# Mutations in a minibinder against Siphovirus Gp157

Target, Siphovirus Gp157: MKLYEISDALRTALEHIELDPETGEILQADALHAVEAEASEKIEATALYLRELDAEAKAAKDEADRMIARVKSMQKRSDYLKAMLLDALHATGKVKTVRVTVSIRTTKAVEIAEGADLPEAYTTVKTTVSPNKVAIKQALLDGVEVPGCHLEARESVSIR

Starting binder: NDDDELRDLQIILMVIQVIRTAKRAIRRLRRKFRRRGFGARAFKRAVRRIYRLVRLFIELAALEVGEDSADDLRRLLEDFLDWVEDILDDVD

Structure prediction before any mutation:
Amino acid sequence: MKLYEISDALRTALEHIELDPETGEILQADALHAVEAEASEKIEATALYLRELDAEAKAAKDEADRMIARVKSMQKRSDYLKAMLLDALHATGKVKTVRVTVSIRTTKAVEIAEGADLPEAYTTVKTTVSPNKVAIKQALLDGVEVPGCHLEARESVSIR
Amino acid sequence: NDDDELRDLQIILMVIQVIRTAKRAIRRLRRKFRRRGFGARAFKRAVRRIYRLVRLFIELAALEVGEDSADDLRRLLEDFLDWVEDILDDVD
């Protein structure tokens, strides 16, 4: 049923509305049921689309995870081949061709012993404080005041 | 784009006409209630039913328009709810 047809039916029913004087029920319910039936059809179509969208999002995430795993595998292979080249270069020395120069590069890197007790000047402190919602909820349910907090009824859509 | 905006405007005007029709219906019922054609409980029940039907229609319309137009429709619904609540408060 098109939106303009529903509009016409609803307006016609409203302009001729009659009520049962005791119950307040609308006596011309057939025209009004068309609005409710169309709303149900639209809700169903939207819920099915949302289910499809969620499935597509999950599939895309799974593909992304597989690509990340592939990158990690390629990096591991690269590390292995670099270790093999290092060993070979100790035997051959620097290799220079028209296409590449392969050599040993020596750099200085910081090594920190396991369990080292670093002075505060050489540390970075990261502190995270977050609400404990489980404790707050239990306190509020027990009737205990928690400043700035209250229980709020929240609604969400369930699609099964 | 221009066709989508024209369609959205047509839908908004359609909602405005539904709201106007609903307000007229509610005012007619209020006159019957005040003449003691039916009691306060029956009047309030009918007004709430009309509100729910208009809300359902507006939500259907909101599914067929762009996001900005859907926000306009929600504002129309909020204004209608405020009007309905004033009607119901006058009964009490």

All structures and binding outcomes described here were computed, and none was measured.

## Step 1: F38I + A42K + R45K + I58V

These mutations were predicted to leave binding about the same. In the binder's second helix, K42 reached farther than alanine and hydrogen-bonded to the backbone of target P21 and E22, while K45 kept arginine's salt bridge to target E25 but not its bond to T23. In the binder's loop, I38 lost contact with target P21; position 58 made no steady contact either way. The starting design remained the parent sequence.

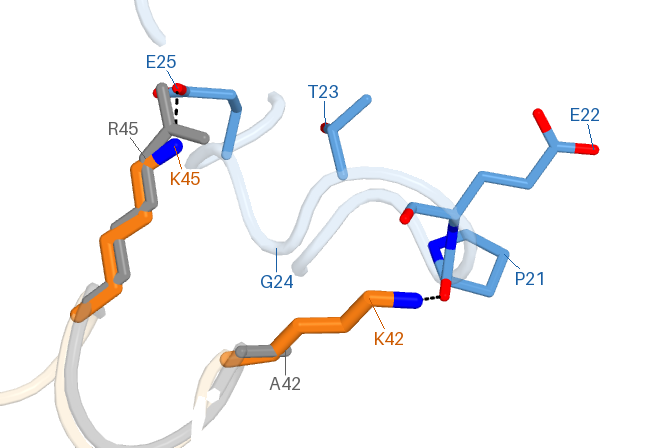
A42K and R45K beside target P21, E22, T23, G24 and E25, with old side chains gray, new ones orange and target residues blue. Only one of the repeated predictions is pictured each time, with dashes for its possible hydrogen bonds; only those that persist from model to model count as bonds in the text.

## Step 2: F38I + A42K

This pair also had little predicted effect on binding and was not kept. Binder K42 again bonded to the backbone of the target loop, while I38 touched only L19 where phenylalanine had also covered P21. The gain and loss may have offset each other.

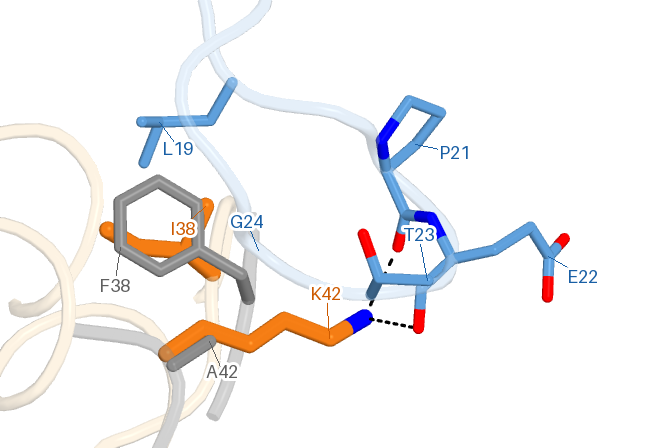
A42K and F38I with target L19 and P21 through G24.

## Step 3: A46R + L56I

The two second-helix mutations were predicted to impair binding and were discarded. Binder A46 had rested against target L19, whereas arginine only grazed I17 and Q28. I56 gave up leucine's packing on target E36, and binder R49 lost its contacts with I26 and E36. A long, charged side chain may have fitted poorly beside the target's hydrophobic L19.

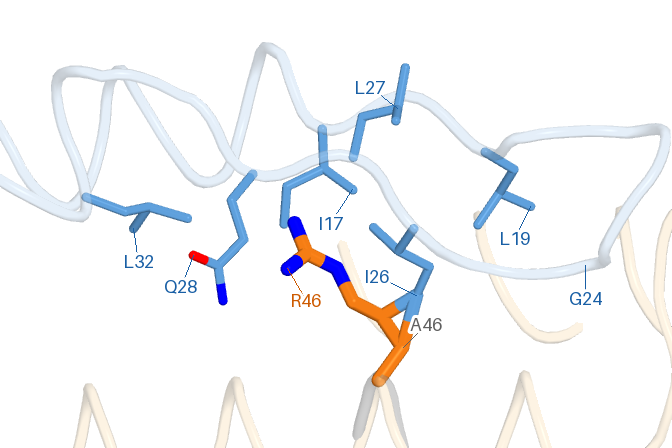
A46R among target I17, L19, I26, Q28 and L32.

## Step 4: R45Q + F57A

Binding was predicted to be impaired, so the parent sequence stood. Binder F57 had packed against L3, I6, S7 and L10 on the target's first helix, a largely hydrophobic patch that alanine could scarcely reach. Neutral Q45 lost both the salt bridge to target E25 and the backbone bond to T23. Either loss could have contributed.

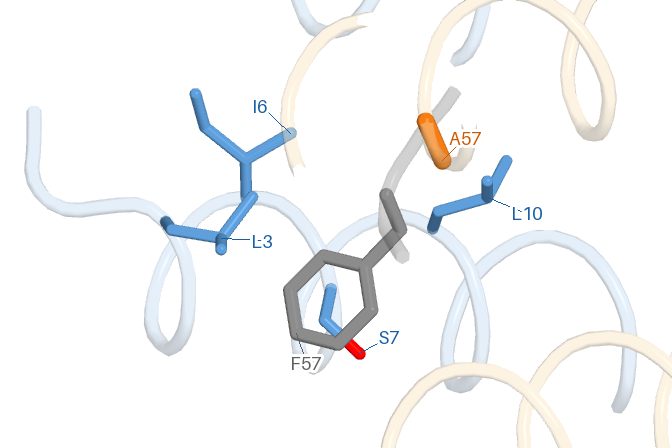
F57A facing target L3, I6, S7 and L10.

## Step 5: A42Y + L53R + L56I + F57M

This combination was predicted to impair binding severely and was rejected. No reliable bound arrangement emerged, so its contacts could not be read. In the parent sequence, binder L53 lay against target L32 and E36, and F57 covered the patch around L10. Adding a charge and removing an aromatic ring there may have disrupted the central packing.

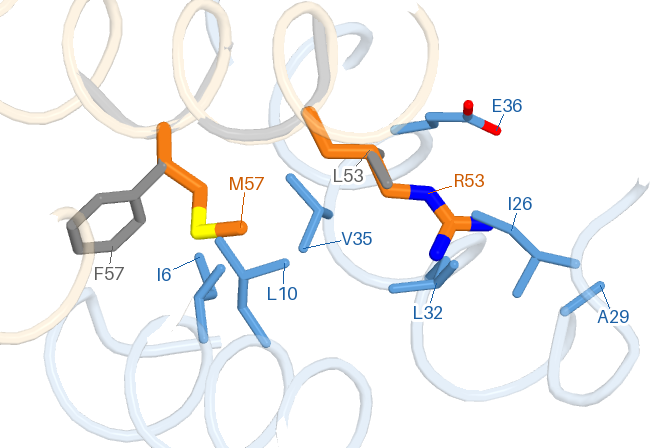
F57M and L53R near target I6, L10, L32 and E36, with the variant laid onto the earlier design's pose.

## Step 6: T21E + A25F + R45N + R49V

These four mutations were predicted to impair binding and were not retained. In the binder's first helix, E21 lost threonine's hydrogen bond to target R11 and its packing on L14 and E15, possibly disfavored by the like charge of E15. F25 added contact with target I17. N45 and V49 gave up salt bridges to target E25 and E36, although binder R52 took over the latter.

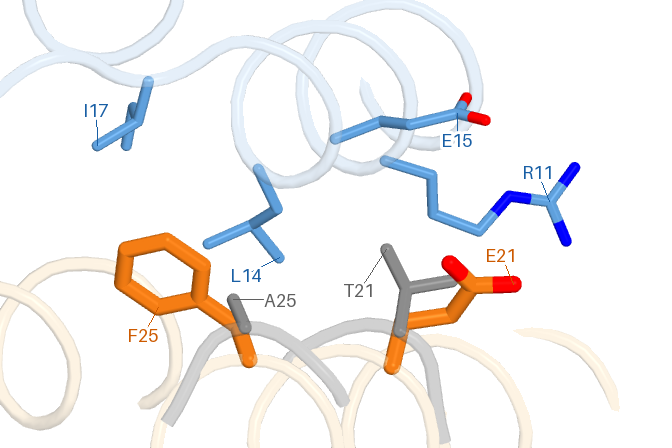
T21E and A25F beside target R11, L14, E15 and I17.

## Step 7: L29I + A42K

Predicted binding was essentially unchanged, as was the parent sequence. Binder I29 packed on target I17 and L19 just as leucine had, consistent with their similar size and hydrophobicity. K42 bonded to the backbone of target E22, again without an overall benefit.

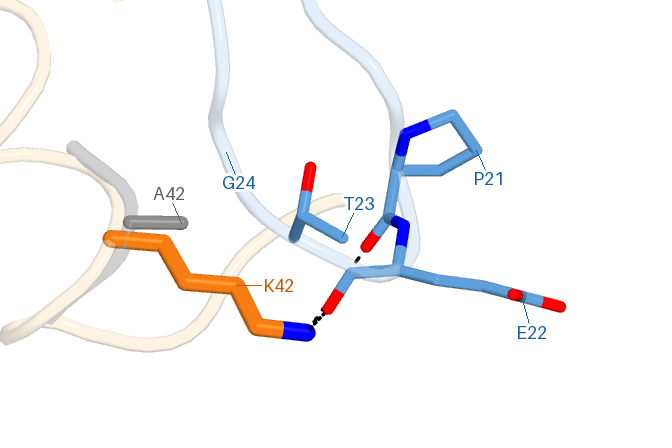
A42K next to target P21 through G24.

## Step 8: V18I + R24K + K32F + R45Y

This set was predicted neither to improve nor to impair binding appreciably, and it was left behind. Binder I18 preserved valine's packing on target S7, L10 and R11. Salt bridges from binder positions 24, 32 and 45 to target E15, E18 and E25 all disappeared, although Y45 packed on G24 and E25. Binder T21 also lost its hydrogen bond to target R11. These polar contacts therefore appeared dispensable in this setting.

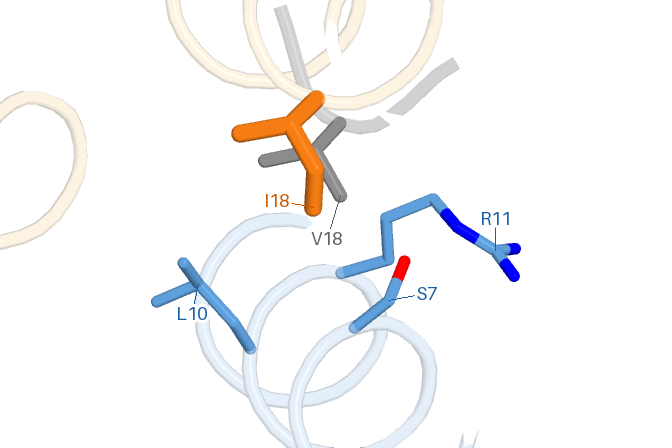
V18I against target S7, L10 and R11.

## Step 9: A25L + A42L + R45K + E64K

A large impairment of binding was predicted, and the variant was dropped. Binder L25 added packing on target I17, L42 lay against T23 and G24, and K45 kept the bridge to E25. Binder E64 had packed on target L3 and paired with the target's K42; lysine lost the pairing and only brushed L3. Repulsion between the two lysines was one possible cause, and crowding at binder position 25 another.

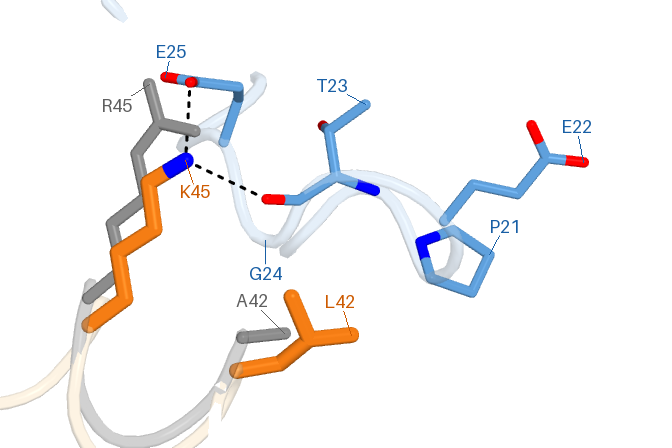
A42L and R45K beside target P21 through E25.

## Step 10: K32Q + R49Y

This pair was predicted to improve binding and became the parent sequence. Binder Y49 replaced arginine's salt bridge to target E36 with a hydrogen bond, kept contact with I26 and added packing on L32. Tyrosine plausibly suited this mixed surface, offering a ring to the hydrophobic residues and a hydroxyl to the acid. Binder L53 also gained contact with target L10. The improvement came even though binder Q32 lost the bridge to target E18 and binder E64 lost the one to target K42.

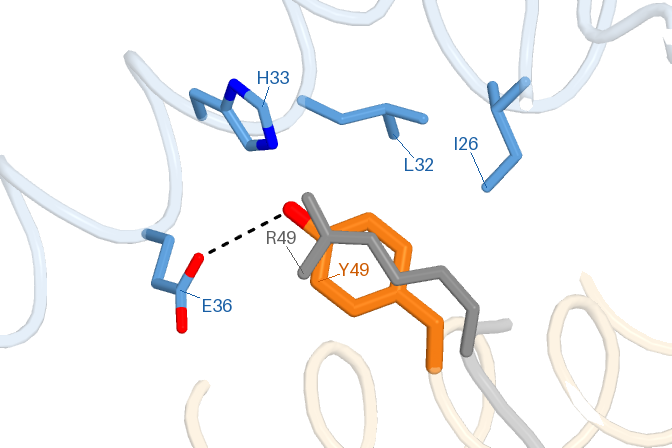
R49Y with target I26, L32, H33 and E36.

## Step 11: R36Y + A42K + R52K + R74Q

Binding was predicted to improve further, and all four mutations entered the parent sequence. Binder Y36, in the first helix, packed on target L19 and P21, where arginine had made only glancing contact. K42 bonded to the backbone of target T23 and paired with E25, while K52 formed a salt bridge to E36. Position 74, in the third helix, stayed out of the interface.

Binder F33 and F38 also gained contacts with the target loop. Since A42K had brought no net gain in earlier combinations, the benefit may have come from several residues enclosing that loop together.

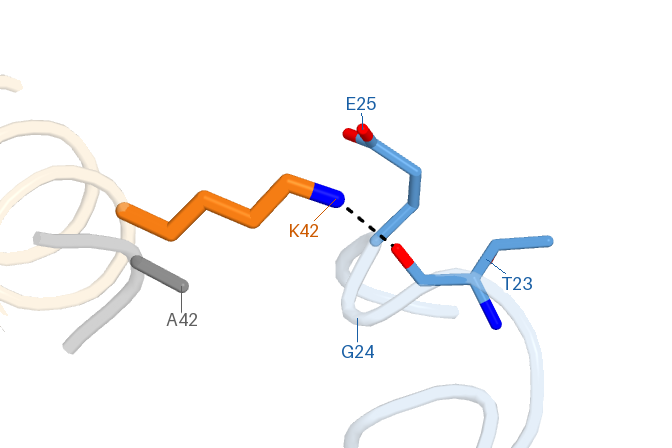
A42K with target T23, G24 and E25.

## Step 12: Q17E + A22N + Y36K + K42L

These mutations were predicted to impair binding strongly and were not adopted. Binder K36 lost the ring's packing on target L19 and P21, and L42 touched T23 and G24 but could form neither of lysine's polar contacts. E17 still packed on target R11, and N22 placed a polar group against hydrophobic L14. A looser hold on the target loop was a plausible explanation.

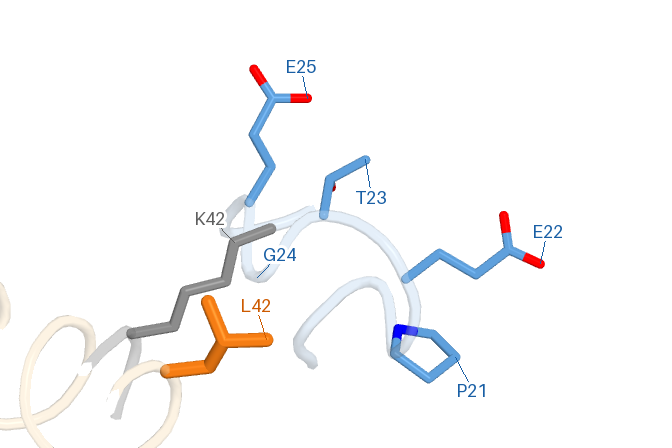
K42L alongside target P21 through E25.

## Step 13: M14W + L56W

The two tryptophans were predicted to impair binding markedly, leaving the parent sequence in place. Binder W14 retained methionine's contacts with target L3 and Y4 but lost S7. W56 made no steady contact where leucine had lightly touched the target's surface near E36, and binder K52 lost its bridge to that residue. The rigid rings may have been too bulky to seat between the helices.

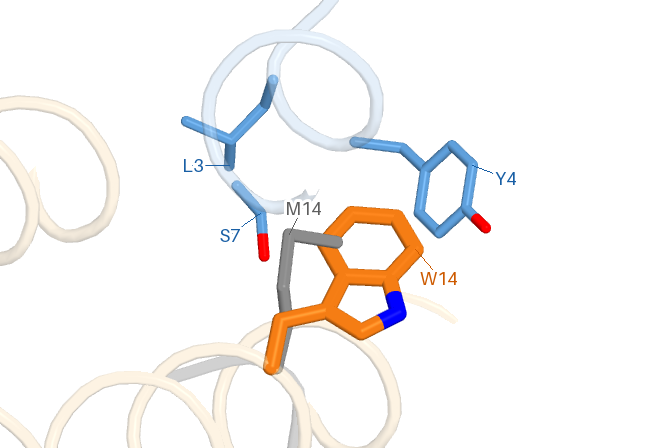
M14W against target L3, Y4 and S7.

## Step 14: Q17E + R28I + L53Y + L60K

Predicted binding was greatly impaired, and this variant too was discarded. Binder I28 still touched target I17 but lost arginine's bond to its backbone and the bridge to E18, while E17 drew away from R11. Y53 hydrogen-bonded to target H33 but left L10 and E36. K60 abandoned leucine's packing on target A39, K42 and I43. The changed contacts suggested that the binder's second helix had shifted.

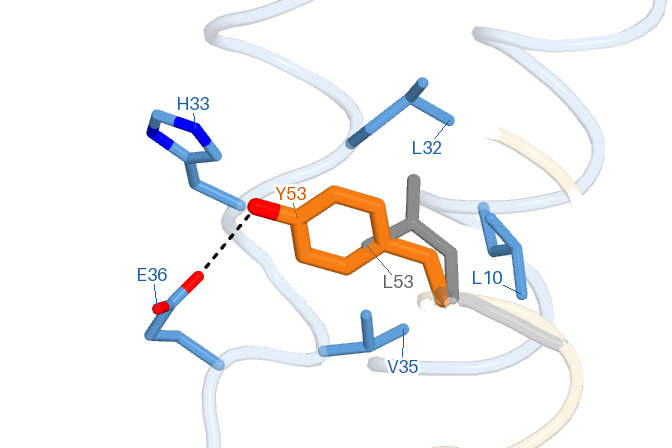
L53Y near target L10, L32, H33, V35 and E36, with the old binder laid onto the new pose.

## Step 15: A22M + A25L + L29M + Y36L

This first-helix set was predicted to impair binding severely and was rejected. The complex could not be modelled with confidence, so any explanation was tentative. Binder A22 and A25 had sat close to target L14, and enlarging both may have held the helices apart. The mutations also altered binder L29 and Y36, which had packed on target I17, L19 and P21.

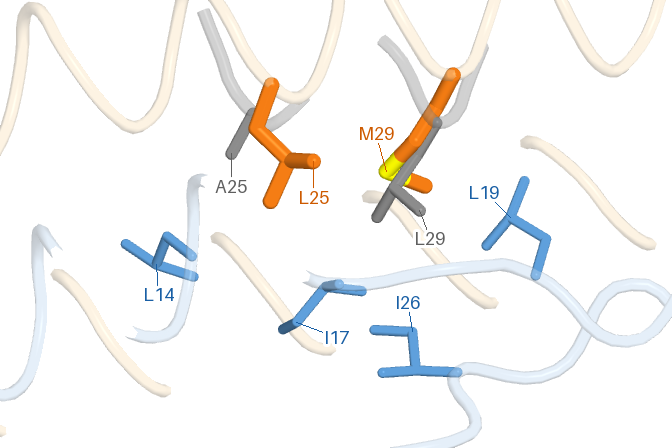
L29M and A25L near target L14, I17, L19 and I26.

## Step 16: T21W + L56M

Little change in binding was predicted, and the parent sequence was retained. Binder W21 packed only on target R11, losing threonine's hydrogen bond and its contacts with L14 and E15. Flexible M56 settled against target E36, A39 and S40 more closely than leucine had, which may have compensated.

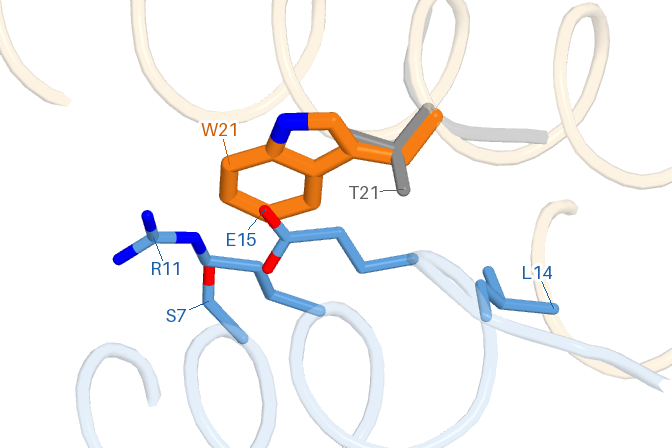
T21W beside target S7, R11, L14 and E15.

## Step 17: L29W + Y49W

This pair was predicted to impair binding substantially and was not carried forward. Binder W29 kept contact with target I17 and L19, bonded to the I17 backbone and reached I26. W49 packed on target I26, A29, L32 and H33 but lost tyrosine's hydrogen bond to E36, and binder A25 separated from target L14. The added contacts did not explain the outcome, although two large rings converging on I26 may have strained the fit.

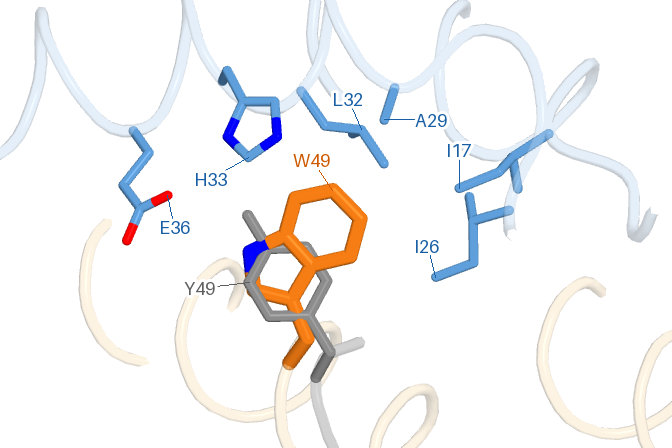
Y49W among target I26, A29, L32, H33 and E36.

## Step 18: I11L + F38N + I50L + F57K

These mutations were predicted to impair binding heavily, and the parent sequence stood. Binder K57 formed hydrogen bonds to target S7 and the L3 backbone and a salt bridge to E38, but lost phenylalanine's packing on I6 and L10. N38 lost its hold on the target loop, L50 moved from target L14 to I17 and I26, and L11 still touched L3. The new polar bonds were probably poor compensation for the lost hydrophobic packing.

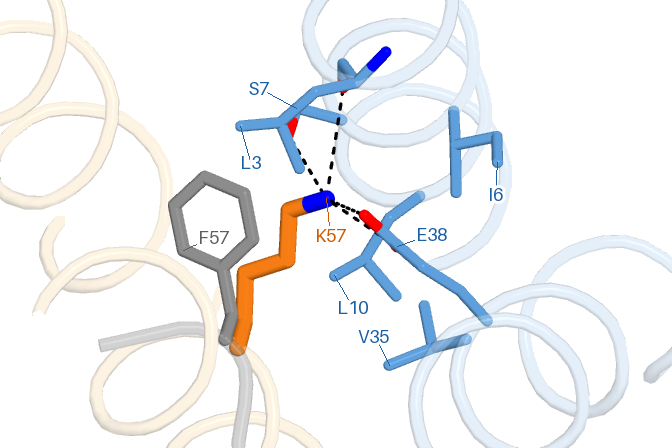
F57K with target L3, I6, S7, L10 and E38.

## Final design

The best design was that of step 11, carrying K32Q + R36Y + A42K + R49Y + R52K + R74Q. It was predicted to bind far better than the starting design, with a confidently modelled interface.

Final sequence: NDDDELRDLQIILMVIQVIRTAKRAIRRLRRQFRRYGFGARKFKRAVRYIYKLVRLFIELAALEVGEDSADDLQRLLEDFLDWVEDILDDVD

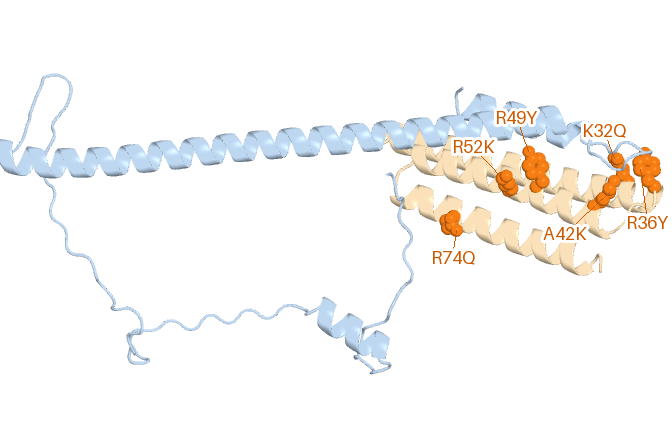
The final complex, with the target pale blue, the binder pale orange and side chains that differ from the start shown as orange spheres.

## What the predictions favored

Because mutations were always combined, preferences at single positions remained inferences. Along the target's first helix, the predictions favored hydrophobic cover: binder I11, M14 and A61 at target L3, F57 over L3, I6 and L10, and A25 and I50 at L14. Every variant that replaced F57 or enlarged A25 fared worse. Binder L53 and L60 extended this packing to target L32, A39 and I43.

Around the target loop, the favored design used a medium aliphatic residue at binder position 29 and aromatic rings at 33, 36 and 38, with R28 and K42 reaching backbone atoms and the acidic E18 and E25. Near target L32 and E36, it paired a tyrosine at binder position 49, able both to pack and to hydrogen-bond, with a lysine at 52.

The predictions argued against combinations that put positive charge at binder positions 46, 53, 57, 60 or 64, or pairs of tryptophans at 14 and 56 or at 29 and 49. Several peripheral salt bridges could be lost without a predicted penalty, whereas extra polar bonds did not rescue designs that gave up the central hydrophobic packing.